A nanobody against an ArnR1-like winged helix-turn-helix protein

The target was a protein from Methanomicrobia containing an ArnR1-like winged helix-turn-helix domain.

Target sequence: MNTEGMPLWKGTLDIPPKIGDDTKKMKRGVSTRSRWEIIQDILDVIVTTENRAKKTRIMKMAYLDWKNFQRHFGFLIDSGFIVEIDDPSEGTVYGLTRRGKELRSKLKDLELVVSV

Starting nanobody: QVQLQESGGGLVQAGSSLRLACAATGSIFKNHTMGWYRQAPGKQRGMVAIIRLSGSTNYADSVKGRFTISRDNAKNTVYLQMNSLKPEDTATYYCHAQVVTIVDGDLDVIYYWGQGTQVTVSS

Computed backbone of the complex, before any changes:
Amino acid sequence: MNTEGMPLWKGTLDIPPKIGDDTKKMKRGVSTRSRWEIIQDILDVIVTTENRAKKTRIMKMAYLDWKNFQRHFGFLIDSGFIVEIDDPSEGTVYGLTRRGKELRSKLKDLELVVSV
Amino acid sequence: QVQLQESGGGLVQAGSSLRLACAATGSIFKNHTMGWYRQAPGKQRGMVAIIRLSGSTNYADSVKGRFTISRDNAKNTVYLQMNSLKPEDTATYYCHAQVVTIVDGDLDVIYYWGQGTQVTVSS
Repeated sequence: MNTEGMPLWKGTLDIPPKIGDDTKKMKRGVSTRSRWEIIQDILDVIVTTENRAKKTRIMKMAYLDWKNFQRHFGFLIDSGFIVEIDDPSEGTVYGLTRRGKELRSKLKDLELVVSV
Repeated sequence: QVQLQESGGGLVQAGSSLRLACAATGSIFKNHTMGWYRQAPGKQRGMVAIIRLSGSTNYADSVKGRFTISRDNAKNTVYLQMNSLKPEDTATYYCHAQVVTIVDGDLDVIYYWGQGTQVTVSS
């Protein structure tokens, strides 16, 4: 997804994937996961953890090293797609905002279109 | 509502230190990402330092190692310790807060800005 004459976030080709089924998608090279696929994976982990996920769980389940995780996670926080929440029993956890849920919905719609 | 009041700005010589403070009034202080942005004449406002609810921090590359952000929850105040000041640090410094709220059962964010405090660093 490119915009002519406008900067894009530079994804990393070294981000390891491991979200989804354990069959044919496991054969896709880790260097080909797009920035938007990484973002979708992060948002999916948070939603499937009752919109209250710990940072370490997100990084582990989205298969990201620390450097790449911090870049994408920082973008999501700074843009208002996810927020920090003080949970009495779990400490700091993370949840999608309304904007984050909308972003995830649009990314899932795009994925559905291209997977026909 | 949250109101932000900056203090601690002034005129200093290069190599000196200053400590900015931002007092938050109104509702929930400790549930805020807070920080400092700055704007020099003719420049865009840019992030200087932020401190999140978790205590994690982020700094602009130009201030790493010289500036330190901290938070005092008892005083509802965030501080920016600015050491080894350079003329390039001359700007209006604005306190910023991102306040988490709930609207119709969904998480949301409200953004607040202070009025700014001037920092001038002479050579």

The site spanned a helix bearing the target's Ile77 and Asp78, strands bearing Val83, Glu84 and Asp86, and a helix bearing Arg98 and Lys101. Numbering is sequential along each chain, not an antibody scheme. All structures and outcomes here were computed, and binding was never measured. Every replacement was made in the binder, starting from the incumbent, the best design so far.

Trial 1, L53R with V109F, underperformed in silico. In CDR2, Leu53 had packed against the target's Glu84 and made a backbone hydrogen bond to it. Arginine kept the packing but lost that bond, reaching the target's Thr92 in a different pose. Phe109 in CDR3 found no steady partner.

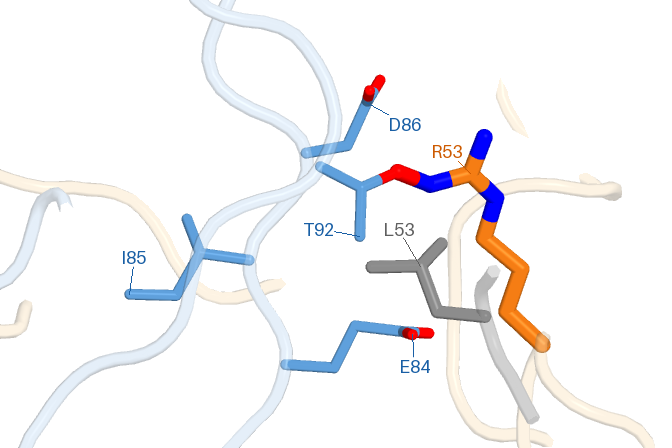
L53R near the target's Glu84, Asp86 and Thr92, with the old side chain gray, the new one orange and target residues blue. Dashes in these pictures mark polar contacts in a single prediction; a bond that most other predictions lack is treated as absent in the text.

Trial 2 combined I50V, R52D, S54G and Y111W, and predicted affinity fell sharply, leaving no reliable pose. Binder positions 50 and 111 had only grazed the target, but Arg52 had formed a salt bridge with the target's Asp78, and Ser54 had hydrogen-bonded to its Glu84. Aspartate facing these acids plausibly brought repulsion.

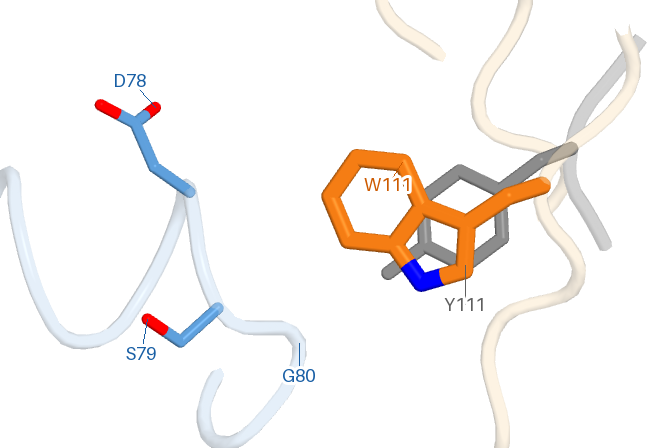
Y111W beside the target's Asp78, Ser79 and Gly80.

In trial 3, R52K, L53R and V109I left predicted affinity about level, and the incumbent stayed. The pose shifted: Lys52 paired with the target's Glu84 instead of Asp78, Arg53 paired with its Asp86, and Ile109 packed against its Gly80, Val83 and Thr97. The binder's Ser54 lost its hydrogen bonds, so gains and losses may have cancelled.

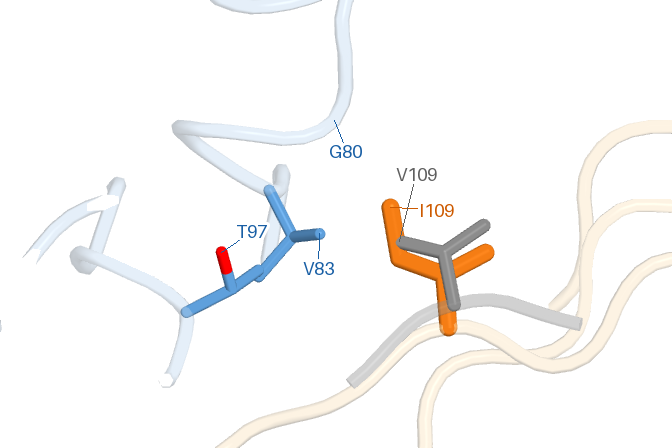
V109I with the target's Gly80, Val83 and Thr97.

Trial 4, S54D with L107I, was computed to be very unfavorable. Leu107 in CDR3 had nestled among the target's Val83, Ile85 and residues 95 to 97, bonding backbone to backbone with its Arg98. That anchor and the serine facing the target's Glu84 changed together, and no trustworthy pose remained to separate their effects.

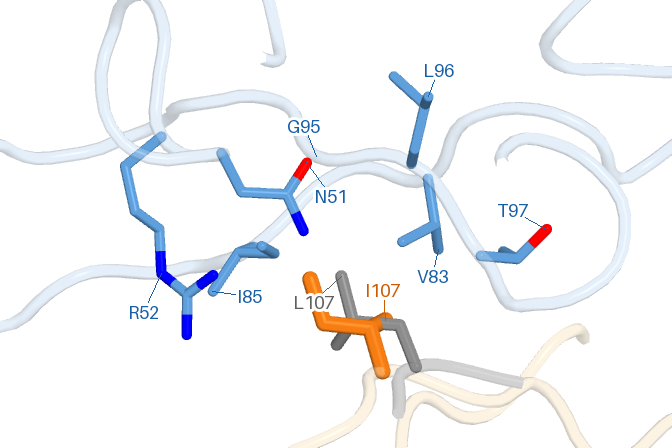
L107I among the target's Val83, Ile85 and Thr97.

Trial 5 brought S56T, L107I and Y111H, which were predicted to be very harmful. The model could not place the binder with confidence. Since Ser56 and Tyr111 had been peripheral, suspicion fell on the reshaped side chain at 107, though it was not tested alone.

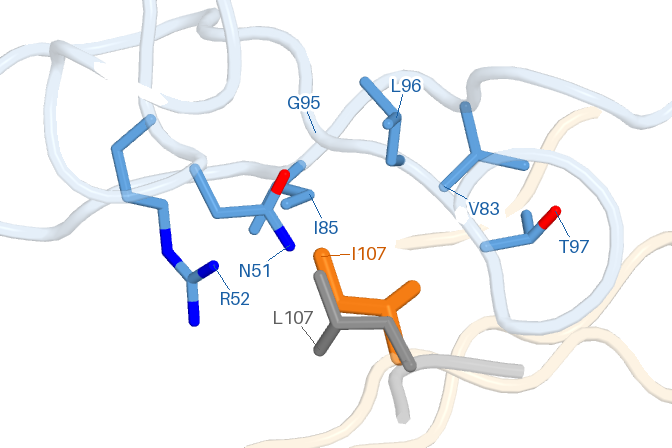
L107I beside the target's Gly95, Leu96 and Thr97.

With L53R, V100Y and L107I, trial 6 underperformed badly in silico and gave no dependable pose. Leu53 had rested on the target's Glu84, and both Val100 and Leu107 on its Val83, so CDR2 and CDR3 were disturbed at once.

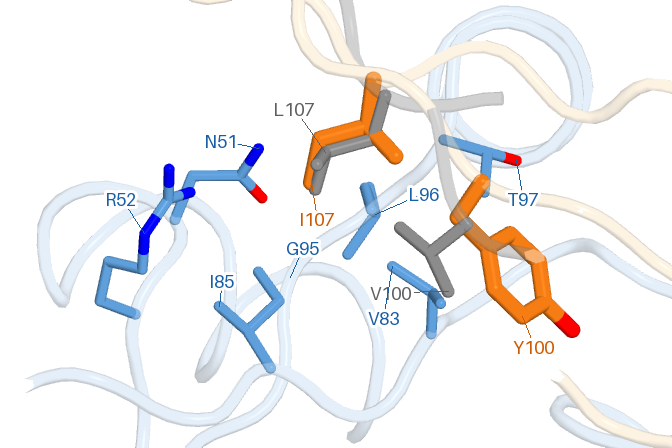
L107I and V100Y near the target's Val83 and Ile85.

Trial 7 made T33N, D104P, L107V and D108I, and predicted affinity dropped steeply, with no settled pose. Of these binder residues, only Leu107 had made substantial contact. Valine offered less packing surface, and proline may have constrained CDR3.

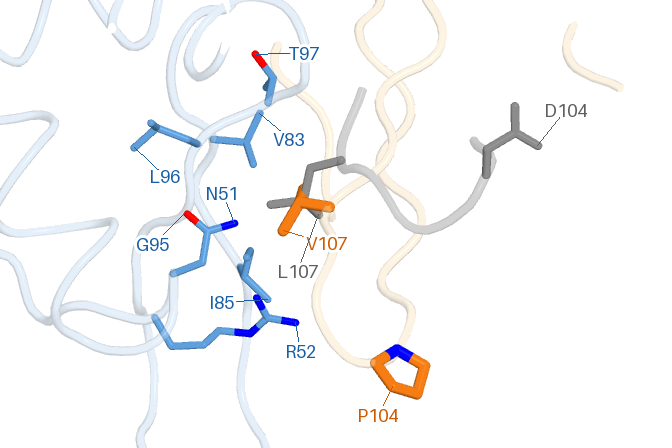
L107V and D104P, shown with the target's Val83, Ile85 and Thr97.

Trial 8, with V100Y, I102E and L107I, outperformed the incumbent in silico and replaced it. Position 102 had lacked a steady partner, but glutamate formed a salt bridge with the target's Arg52. Tyr100 and Ile107 both packed on the target's Val83, and Ile107 kept the backbone bond to its Arg98, which also gained a salt bridge from the binder's Asp108. Isoleucine at 107 was therefore workable. This variant differed from trial 6 only in having Glu102 and keeping Leu53, so one or both made the difference.

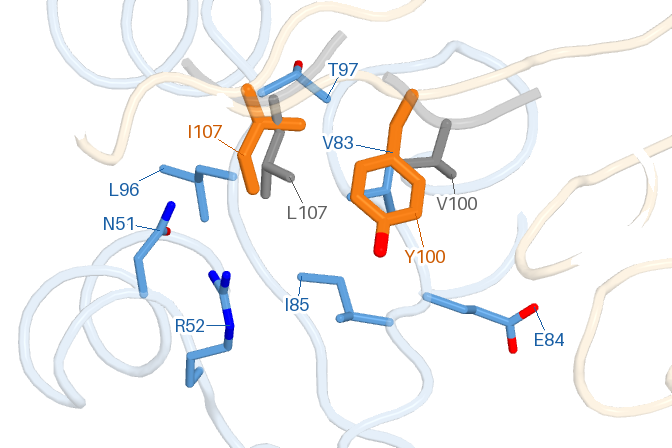
L107I and V100Y with the target's Arg52, Val83 and Thr97.

Trial 9 introduced R52K, L53Y, N58L and Y100R, a set computed to be strongly unfavorable. No credible pose emerged. The binder's Arg52 and Asn58 had both engaged the target's Asp78, and leucine could not replace asparagine's hydrogen bond. The residues resting on the target's Glu84 and Val83 had changed too.

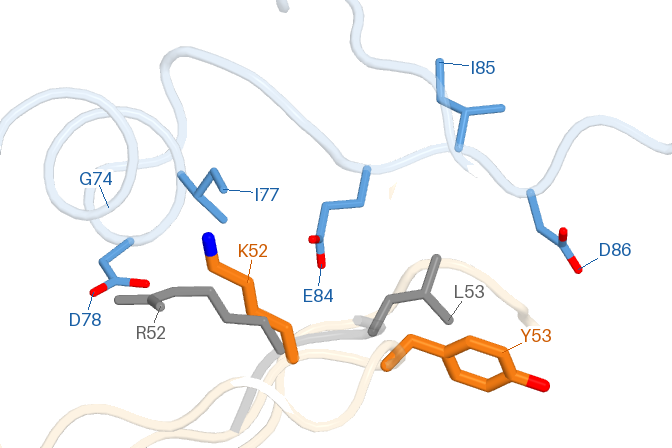
R52K and L53Y overlaid near the target's Ile77, Asp78 and Glu84.

Predicted affinity rose in trial 10 with S54D and D106E, and both were carried forward. Asp54 kept the backbone bond to the target's Glu84 and added a salt bridge with its Lys55, perhaps offsetting the closeness of like charges. Asp106 had paired with the target's Lys101, and the longer glutamate paired with Arg98 as well. Asp54 and Ile107, so costly together in trial 4, were accommodated in this background.

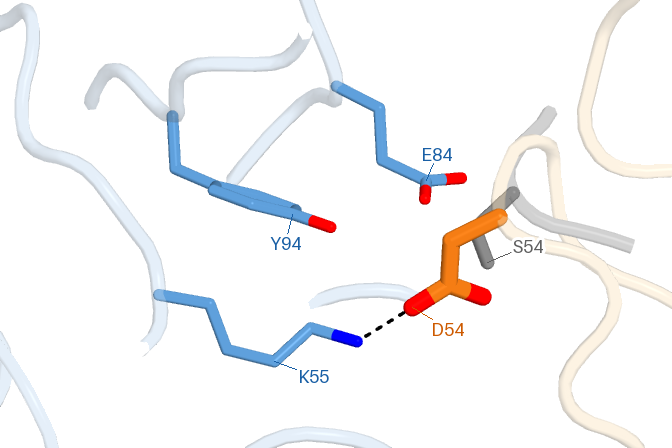
S54D with the target's Lys55, Glu84 and Tyr94.

Trial 11 combined H32N, T33I, L53K and N58R, was predicted to be helpful, and became the incumbent. In CDR1, His32 had made no steady contact, whereas asparagine hydrogen-bonded to the target's backbone at Ile77, Ile82 and Glu84. Ile33 gave up threonine's bond to the target's Glu84 and packed on its Asp78. Lys53 formed a salt bridge with the target's Asp86, and Arg58 turned a hydrogen bond with Asp78 into a salt bridge. Positive charge probably suited this acidic patch, although no replacement could be credited alone.

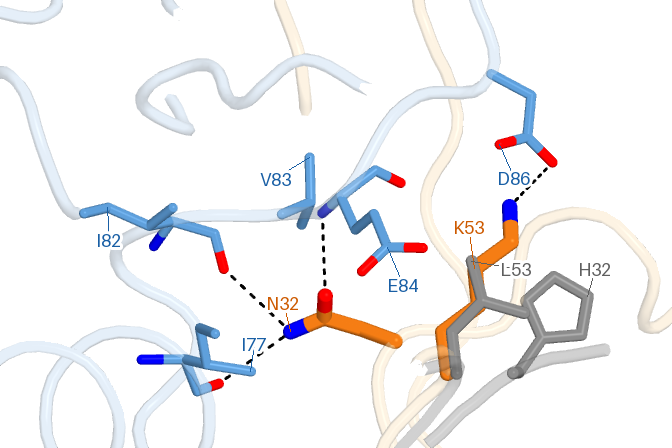
H32N and L53K overlaid with the target's Ile77, Ile82, Glu84 and Asp86.

Trial 12, Y100P with D108E, was computed to be highly unfavorable. Tyr100 had come to pack on the target's Val83 and Ile85 and bond to its Glu84 backbone; proline kept only Val83. The pose shifted, and the binder's Asn32 lost much of its hold. Glu108 preserved aspartate's contacts, making proline the likelier cause.

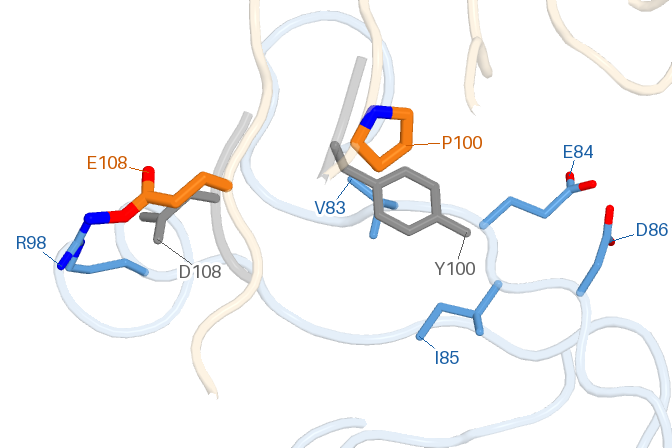
Y100P and D108E with the target's Val83, Ile85 and Arg98.

In trial 13, I50R, R52Q and E102H sent predicted affinity far down. Arg50 gained a salt bridge with the target's Asp78, but Gln52 lost one, and His102 let go of the target's Arg52. The binder's Asn32 also lost backbone bonds as the pose moved. Relocating the positive charge evidently did not compensate.

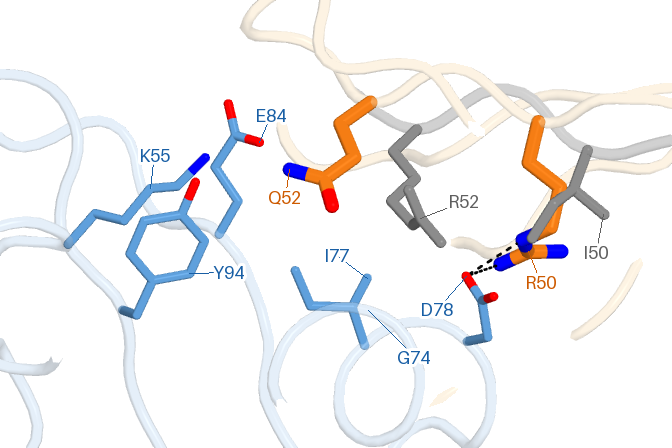
R52Q and I50R near the target's Ile77, Asp78 and Glu84.

Trial 14, with I33T, R58V and D108A, greatly underperformed in silico, and its placement was uncertain. Ile33 and Arg58 had held the target's Asp78, and Asp108 its Arg98. Removing charged partners from both regions probably contributed.

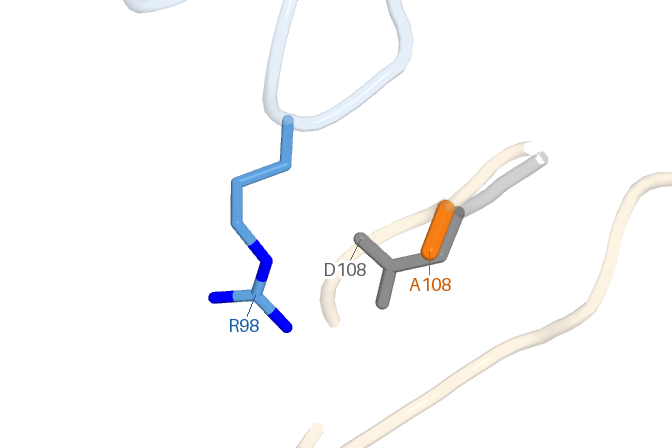
D108A overlaid beside the target's Arg98.

Trial 15 made N32Y, R52K, D54N and E106R, together predicted to be severely harmful. There was no convincing pose to inspect. Tyrosine may have been too bulky for Asn32's place against the target backbone, Asn54 lacked the charge for the target's Lys55, and Arg106 put a positive charge where glutamate had met its Lys101.

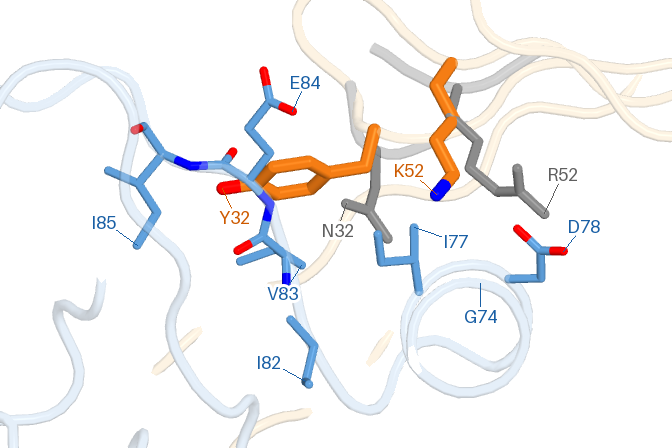
N32Y and R52K overlaid near the target's Ile77, Asp78 and Ile82.

Trial 16 introduced N32D, K53R, G105D and D108S, and predicted affinity fell heavily. Asp32 made no steady contact, plausibly because aspartate cannot donate hydrogen bonds to backbone carbonyls as asparagine can. Ser108 lost the salt bridge to the target's Arg98, the binder's Asp54 lost its own to Lys55, and position 105 stayed marginal. Arg53 paired with the target's Glu84 and Asp86, but that was not enough.

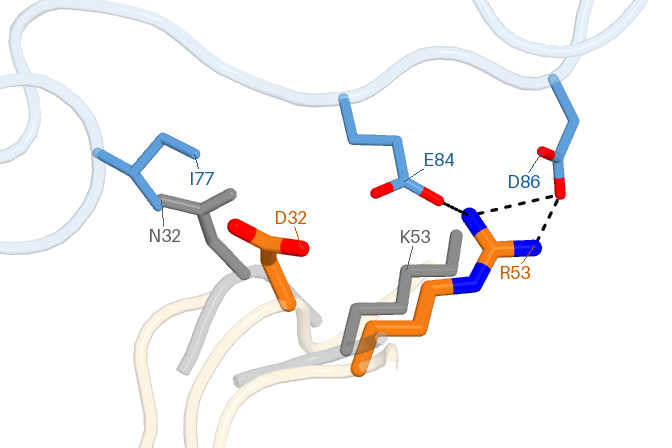
N32D and K53R overlaid with the target's Ile77, Glu84 and Asp86.

The best design overall came from trial 11 and included the replacements from trials 8 and 10. It far outperformed the starting nanobody in silico, with a confidently predicted interface.

Final sequence: QVQLQESGGGLVQAGSSLRLACAATGSIFKNNIMGWYRQAPGKQRGMVAIIRKDGSTRYADSVKGRFTISRDNAKNTVYLQMNSLKPEDTATYYCHAQVYTEVDGEIDVIYYWGQGTQVTVSS

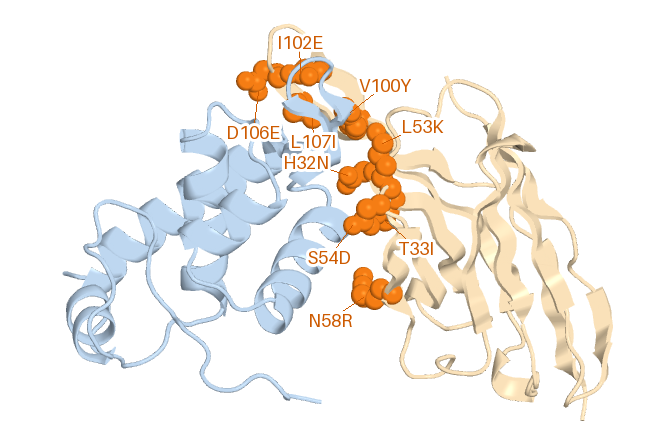
The final complex, with the target pale blue, the binder pale orange and side chains that differ from the start as orange spheres.

For this target, the predictions favored charges matched to each patch. The binder's Arg52 and Arg58 met the target's Asp78, and its Lys53 met Asp86. Acidic binder residues answered the target's basic ones: Asp54 for Lys55, Glu102 for Arg52, Glu106 for Lys101 and Asp108 for Arg98. Between these patches, the predictions favored a small amide at binder position 32 to bond with the target backbone, tyrosine at 100 over the target's Val83 and Ile85, and leucine or isoleucine at 107 to pack while bonding through its backbone to the target's Arg98.

They disfavored designs that removed or reversed those charges, put an acid or a bulky ring at 32, or placed proline at 100. Because replacements always came in groups, these preferences remain inferences, and the same side chain could fare very differently with different neighbors.